Designing a minibinder for a bacterial glutathione-dependent formaldehyde-activating enzyme

The target is a bacterial glutathione-dependent formaldehyde-activating enzyme, with the sequence MTETAETVARTGGCQCGALRFRAEALRRDAHVCHCRMCQKAGGNLFMAFVGVEAADFAWTRGTPGAFRSSPHVARGFCPACGTPLFYRHDDSSYLAVAIGAFDRPETIPLAFQFGKAQRLPQVGQLAEVTDDGPIEQTAPDFARSVKATRRQHPDHDTESWPPTVS

The starting minibinder has the sequence MKELLKAKAKALLDYIKGVHKANPGEDRIEVKKHFVQDLLDEFLYAAANGASVEELQDIVNQMIEAIEED

Predicted complex (target, then binder):
Amino acid sequence: MTETAETVARTGGCQCGALRFRAEALRRDAHVCHCRMCQKAGGNLFMAFVGVEAADFAWTRGTPGAFRSSPHVARGFCPACGTPLFYRHDDSSYLAVAIGAFDRPETIPLAFQFGKAQRLPQVGQLAEVTDDGPIEQTAPDFARSVKATRRQHPDHDTESWPPTVS
Amino acid sequence: MKELLKAKAKALLDYIKGVHKANPGEDRIEVKKHFVQDLLDEFLYAAANGASVEELQDIVNQMIEAIEED
Repeated sequence: MTETAETVARTGGCQCGALRFRAEALRRDAHVCHCRMCQKAGGNLFMAFVGVEAADFAWTRGTPGAFRSSPHVARGFCPACGTPLFYRHDDSSYLAVAIGAFDRPETIPLAFQFGKAQRLPQVGQLAEVTDDGPIEQTAPDFARSVKATRRQHPDHDTESWPPTVS
Repeated sequence: MKELLKAKAKALLDYIKGVHKANPGEDRIEVKKHFVQDLLDEFLYAAANGASVEELQDIVNQMIEAIEED
């Protein structure tokens, strides 16, 4: 028996905070998918997912939108801000949750990757790409302005969001 | 030729289903199975919409790589 039962459940949601979820436990299948479908669905070089069994998963705020991307697959997103949130295969017992949607994504180690035939060459070159350094040093006025004005939910649960009444 | 590729694509799905059945606790294999199923769906859609033999072969190659992985 593993000692994972003492691990605090993980939470997450979309950028704007309209959708929040709770995952009581994760599967051991955190991975990157390089396929062209995932590049399009995430608007990114790839998507990263971790499975959460349906019995361990709950939406704690809001209801996701869904796109039937193929006969067996629906992809979930926030209808308000567009954040991609999940991939669900109809025959599975679990939801593949976008790792970037978790409040603490750095705590979810990747186990493997798929779709390497479609992997963009930039992925393999990332460590060699010029690092311009922290934006707080290179463009401090811009960094300050973005932080003061961004419409982004904090990396923890809230009773309500946003704090002010419309 | 396209019929041969279709039969091969279906056989690849059957293969990974069998591997998963033999390894029911392996989450990685289950993820592979679902990915191979999604690739078969893509194959069938492309074939129905006039995809070339080259395009269909590319999908089959992706299925093979996913099964063999790393």

All structures, and whether each change helps or harms binding, are computed predictions that no measurement has confirmed.

The first variant combines D38S and D41L in the binder's second helix. D38 lies against target M37 and hydrogen-bonds to target S70 and Y87, while D41 touches target P71 and hydrogen-bonds to target H72. The variant ranks far lower, and the starting sequence remains the working design. No reliable bound structure emerges. Serine is shorter than aspartate and leucine's side chain cannot hydrogen-bond, so this polar patch probably loses its partners.

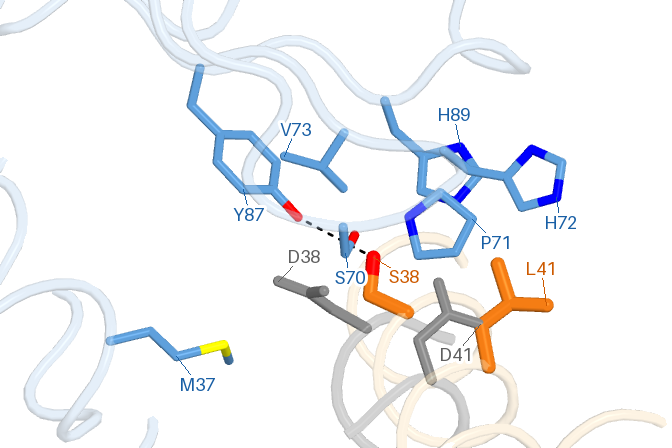
D38S and D41L near target M37, S70, H72 and Y87, with old side chains gray, new ones orange and target residues blue. Throughout, dashed lines are the polar contacts of just the one model drawn; the text follows the consensus of the predictions, so the two can differ.

D27L and V31N lie nearer the start of that helix. D27 forms a salt bridge with target R27 but sits close to the like charge of target D29; V31 rests on target D29, H31, F112 and F114. The modelled interaction gets stronger, and both substitutions enter the working design. L27 lies along target R27, R28 and D29, and N31 hydrogen-bonds to target D29 and Y94 while keeping both phenylalanine contacts. Relieved repulsion, new hydrogen bonds or both could account for the gain.

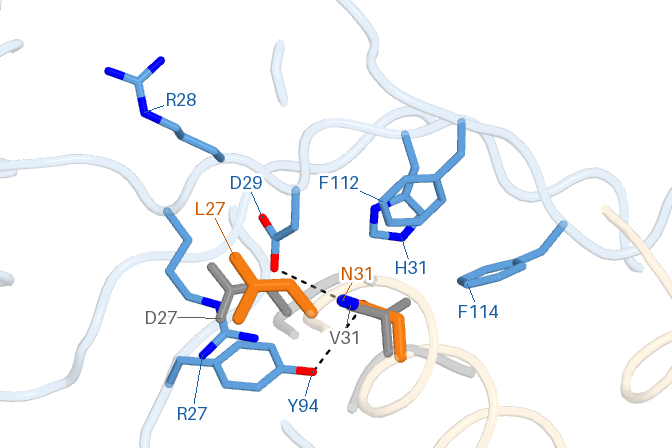
D27L and V31N beside target R27, D29, Y94 and F114.

K32N, F35L and E65S each shorten a side chain. K32 touches target F114, F35 sits against target C35, F114 and G115, and E65, in the third helix, touches target A117. This variant comes out behind in the prediction. L35 retains only target C35, and N32 and S65 scarcely reach their partners, which suggests that too much packing is lost at once.

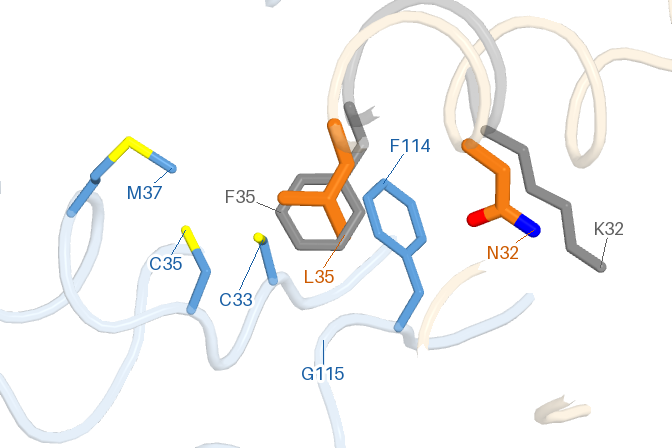
K32N and F35L near target C35, F114 and G115.

The next variant carries L27M, E30Q and E65F. L27 covers target residues 27 to 29, E30 pairs with target R27 and touches target Y94, and E65 meets target A117. The modelled interaction gets weaker. M27 keeps the same neighbors and F65 adds target K116, but Q30 turns the salt bridge into a neutral hydrogen bond, and binder D38 loses its bond to target Y87. These polar losses may outweigh the added packing.

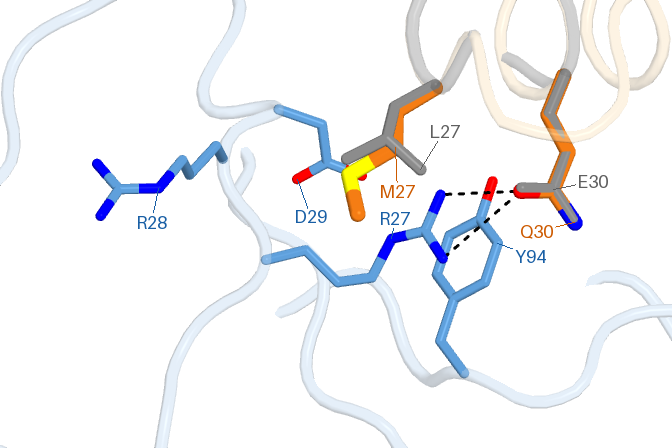
L27M and E30Q beside target R27, R28, D29 and Y94.

E30S, D38A and E65S remove three acidic groups, which face target R27, target S70 and Y87, and target A117, respectively. The combination is predicted to be very damaging, and its placement on the target is uncertain. Losing a salt bridge and the D38 hydrogen bonds together is a plausible cause.

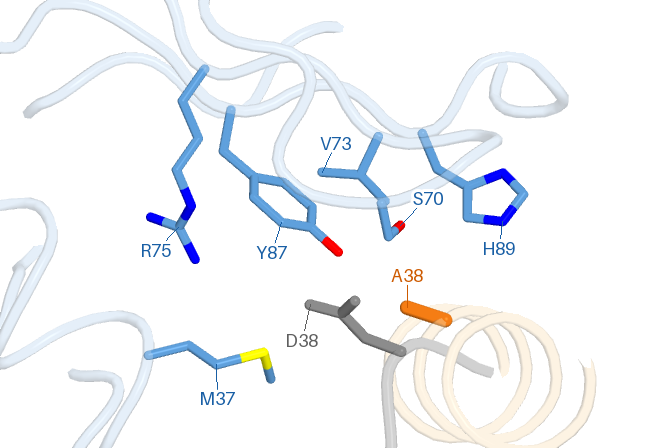
D38A near target M37, S70 and Y87.

E30Y, F35Y and D41E enlarge three interface residues. E30 pairs with target R27, F35 contacts target C35, F114 and G115, and D41 now hydrogen-bonds to target S70 and H72. The variant ranks far lower and has no dependable binding arrangement. Although F35Y and D41E look conservative, an extra hydroxyl or methylene can upset a close fit, and the salt bridge is also forfeited.

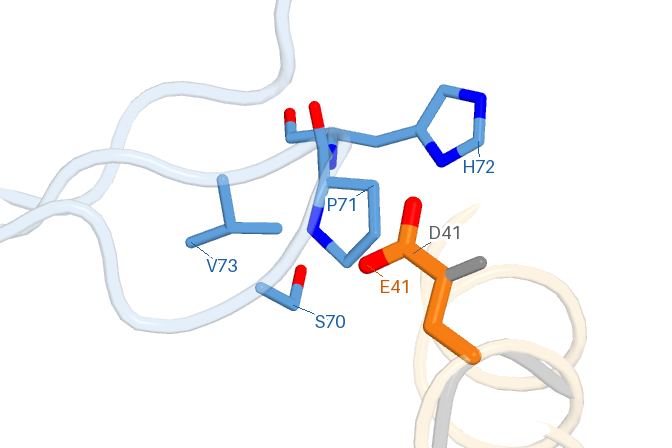
D41E, overlaid on the earlier design's pose, near target S70, P71 and H72.

K32N and F35L now appear as a pair, replacing two residues that lean on target F114. The prediction puts this variant far behind, with no trustworthy complex. Thinner packing around target F114 may contribute, but the contacts do not explain why the pair fares worse here than it does alongside E65S.

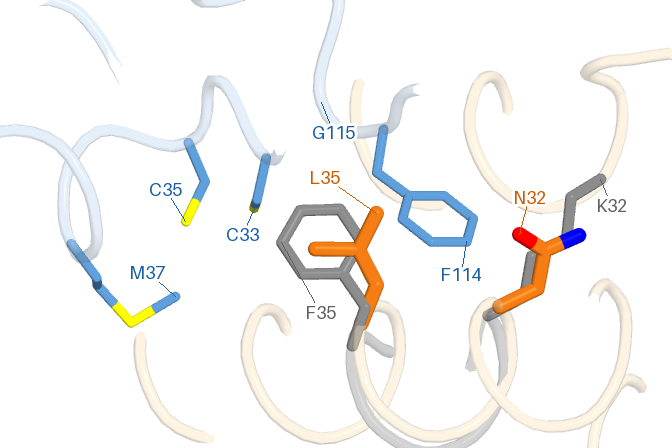
F35L and K32N with target C33, C35, F114 and G115.

E30R reverses the charge facing target R27, and F35W enlarges the ring beside target C35, F114 and G115. Together they are predicted to be strongly damaging, and the binder finds no well-defined position. Arginine would be expected to repel target R27, and tryptophan may be too bulky for its site.

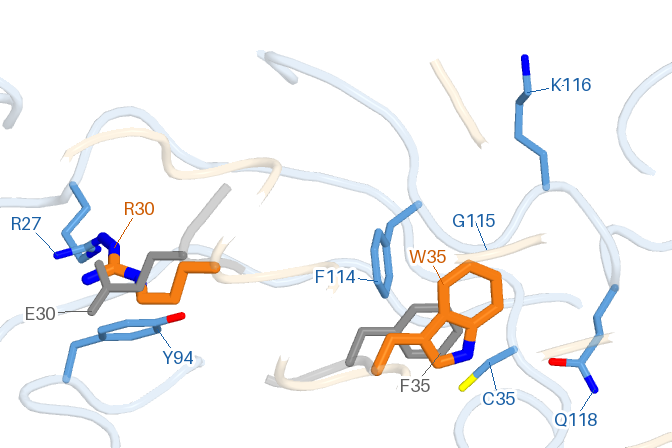
E30R and F35W near target R27, C35, F114 and G115.

E30S is paired with Q37V. E30 supplies the salt bridge to target R27, and Q37 lies against target H72 and H89. The modelled interaction gets much weaker, with no reliable bound structure. Serine cannot replace the charge, and valine, short and branched at its β-carbon, probably suits both the histidines and the helix less well than glutamine.

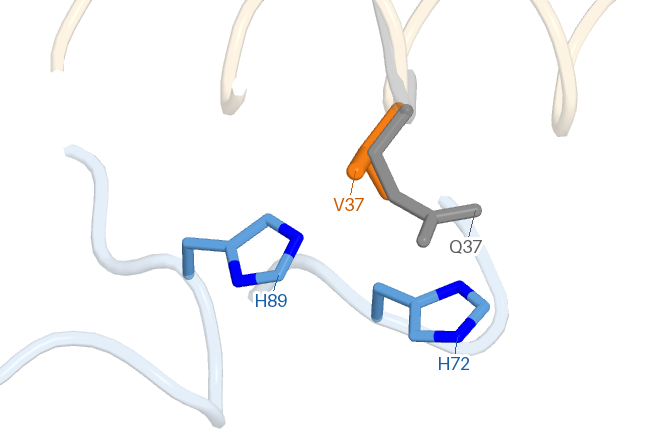
Q37V beside target H72 and H89.

Another variant combines I16Y, F35L and L39Y. I16, in the first helix, has no lasting target contact, F35 touches target C35, F114 and G115, and L39 only grazes target M37. This combination ranks higher and becomes the working design. Y39 settles against target M37 and hydrogen-bonds to target Q118, L35 holds target C35 and F114, and Y16 stays clear of the target. Binder D38 gains packing on target Y87 but loses its bond to target S70. Positions 35 and 39 are one helical turn apart, so the larger tyrosine may compensate for the smaller leucine, though neither effect is isolated.

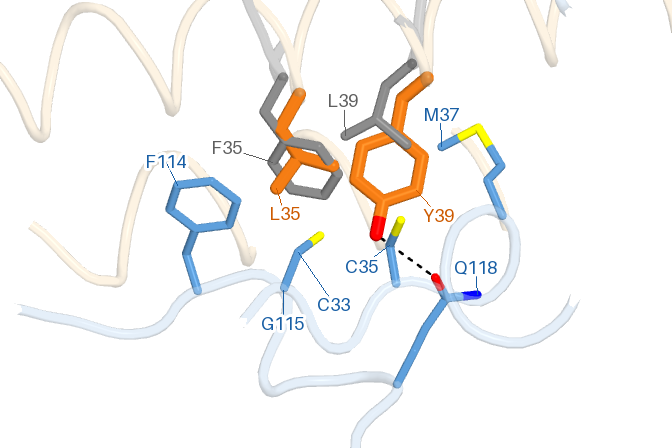
F35L and L39Y near target C35, M37, F114 and Q118.

Q37T changes the residue against target H72 and H89, and E42Y one that hardly reaches target M37. The variant comes out far behind in the prediction. T37 keeps both histidines and Y42 now rests on target M37, yet binder L35 loses target C35 and binder N31 loses target H31 and F112. The local contacts do not explain the drop; a shift of the helix might.

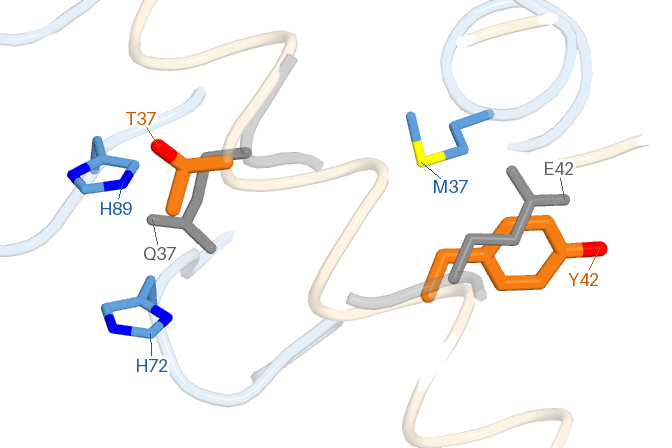
Q37T and E42Y beside target M37, H72 and H89.

L27T, N31I and Y39K alter three positions changed earlier. L27 covers target residues 27 to 29, N31 hydrogen-bonds to target D29 and Y94, and Y39 engages target M37 and Q118. The set ranks far lower. T27 reaches only target R27, I31 packs without hydrogen bonds, and K39 just brushes target Q118. Binder L35 and D38 also lose packing, suggesting a looser fit along the helix.

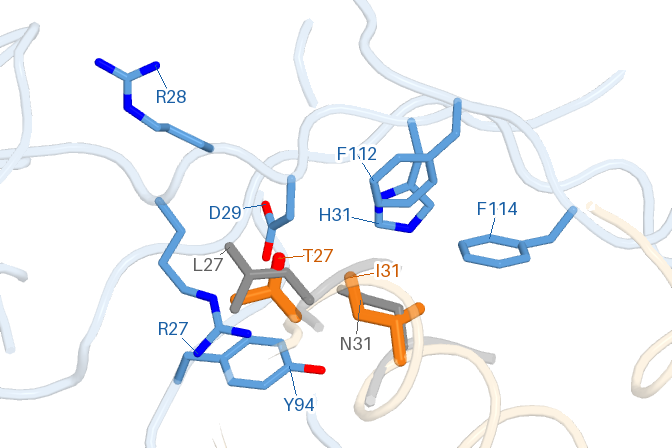
L27T and N31I near target R27, D29, H31 and Y94.

R28K, L35S and E69S come next. Binder R28 lies on target F112, L35 on target C35 and F114, and E69 touches target F114 and K116 while hydrogen-bonding to the backbone of target G115 and K116. The substitutions are predicted to be very damaging, and the complex cannot be modelled with confidence. The serines probably give up both nonpolar packing and the reach needed for those backbone bonds.

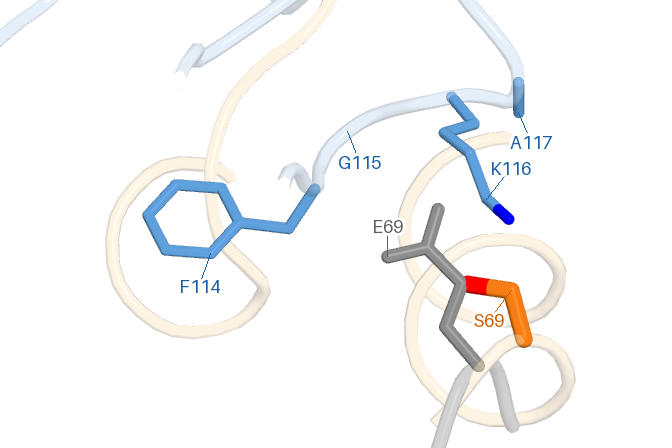
E69S, overlaid on the earlier design's pose, near target F114, G115 and K116.

L35I changes the branching of the residue against target C35 and F114, and D38R reverses the charge of the one touching target M37 and hydrogen-bonding to target Y87. The modelled interaction gets much weaker. I35 loses target C35, while R38 loses target Y87 and approaches the positive charge of target R75. Repulsion and poorer shape matching are both likely contributors.

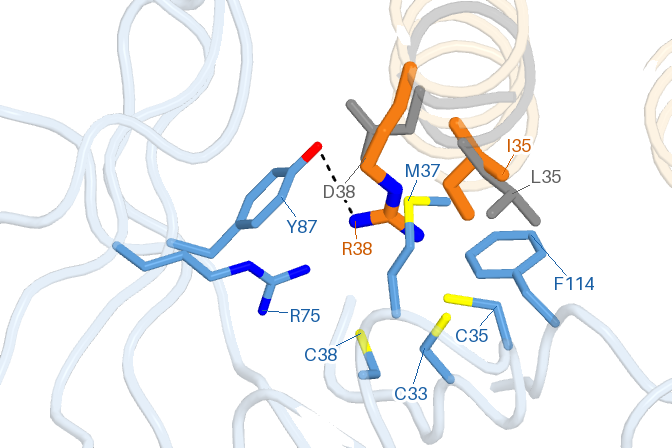
L35I and D38R near target C35, R75, Y87 and F114.

K32N, Q62N and E65S shorten residues that touch target F114, Q118 and A117, respectively. The variant is predicted to be advantageous, and all three join the working design. N32 and N62 keep their partners, while S65 nearly lets go of target A117. Elsewhere, binder R28 gains target F114 and Y39 packs against target Q118, although N31 and E69 lose some packing. The contacts offer no clear cause. K32N and E65S belong to a lower-ranked variant made before Y39 was present, so their effect may depend on the surrounding sequence.

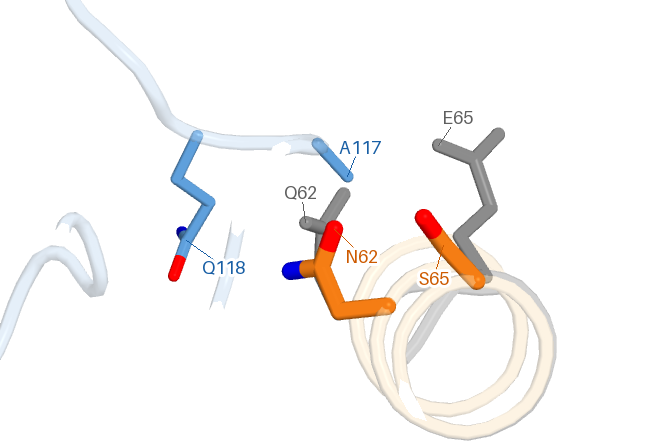
Q62N and E65S beside target A117 and Q118.

L27V shortens the residue against target R28 and D29, and N32D puts a charge on the one touching target F114. The pair ranks far lower, leaving the binding arrangement uncertain. Valine may lack leucine's reach, and a carboxylate is generally a poor partner for an aromatic face.

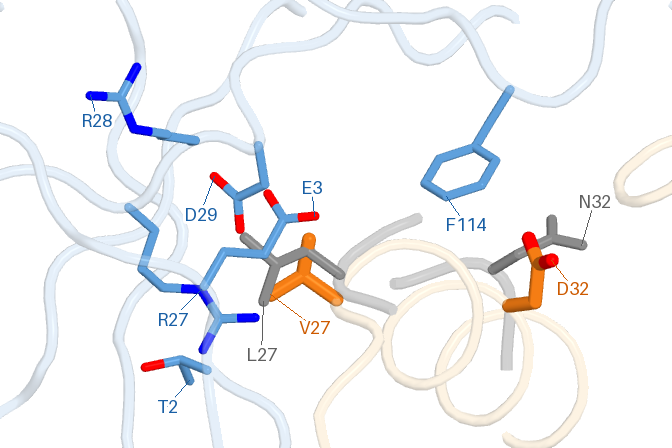
L27V and N32D near target R28, D29 and F114.

L27K, R28D and S65E all introduce charged side chains. L27 touches target R28 and D29, binder R28 spans target F112 and F114, and S65 is barely within reach of target A117. The result falls far behind in the prediction, without a dependable complex. Aspartate cannot lie across aromatic rings as arginine can, and lysine may be repelled by the target's nearby arginines.

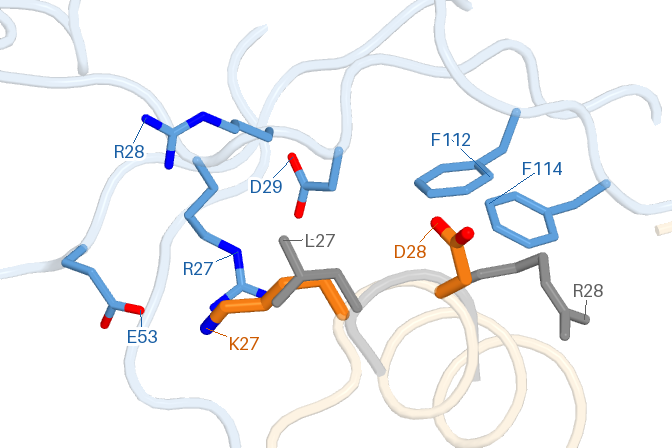
L27K and R28D, overlaid on the earlier design's pose, near target R27, R28, F112 and F114.

N31I, L35F and Y39L make the helix face more hydrophobic. N31 hydrogen-bonds to target D29 and Y94, L35 touches target C35 and F114, and Y39 contacts target C35, M37 and Q118. The modelled interaction gets weaker. I31 packs but makes no hydrogen bonds, F35 trades target F114 for G115, and L39 only skims target M37. Nonpolar contact apparently does not replace what the asparagine and tyrosine provide.

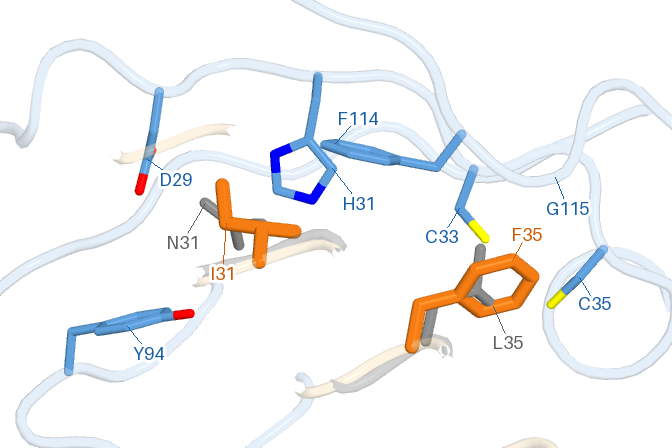
N31I and L35F near target D29, C35, Y94 and F114.

L27Y, E30Y and E42V replace the leucine against target R28 and D29, the glutamate paired with target R27, and a residue on the fringe of target M37. This variant ranks far lower and yields no reliable bound structure. The salt bridge is again removed, and two tyrosines on neighboring turns may crowd the site.

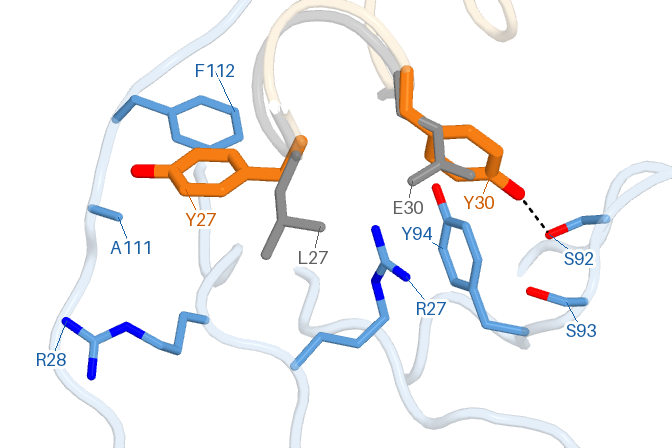
L27Y and E30Y near target R27, R28 and Y94.

The best design overall is the working design that results from K32N, Q62N and E65S, and it also carries I16Y, D27L, V31N, F35L and L39Y. It ranks far higher than the starting design, and its interface is predicted with confidence. Its sequence is MKELLKAKAKALLDYYKGVHKANPGELRIENNKHLVQDYLDEFLYAAANGASVEELQDIVNNMISAIEED

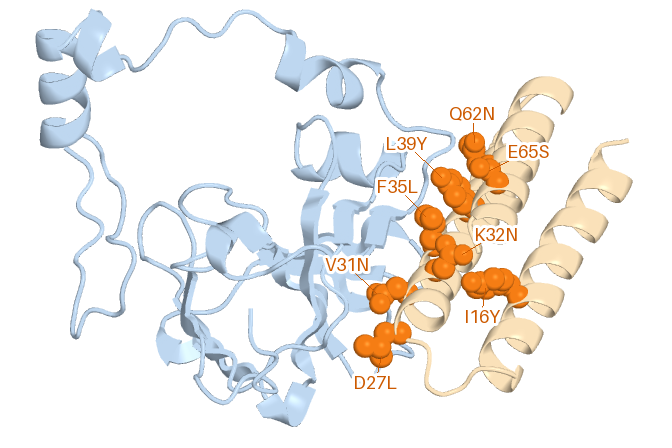
The final complex, with the target pale blue, the binder pale orange and side chains that differ from the start as orange spheres.

The predictions favor a binder whose second helix carries most of the interface, with polar groups placed precisely among packing residues. Because substitutions always come in groups, each preference is an inference. Glutamate at position 30 pairs with target R27, and asparagine at 31 hydrogen-bonds to target D29 and Y94. Aspartates at 38 and 41 bond to target Y87 and to target S70 and H72, respectively. Binder H34, never varied, engages target H89 and Y94, and Q37 rests on target H72.

For packing, the predictions favor leucine at 27 against target R28 and D29, arginine at 28 across target F112 and F114, and leucine at 35 together with tyrosine at 39, covering target C35, M37, F114 and Q118. In that setting, the shorter polar residues N32, N62 and S65 are accommodated, and E69 in the third helix holds the backbone of target K116.

The predictions disfavor removing the acids at 30, 38 and 41, placing positive charge near target R27 or R75, and giving up the hydrogen bonds at 31 and 39. Variants with β-branched residues at 27, 31, 35 or 37 also rank lower, as do those with a serine, tyrosine or tryptophan at 35.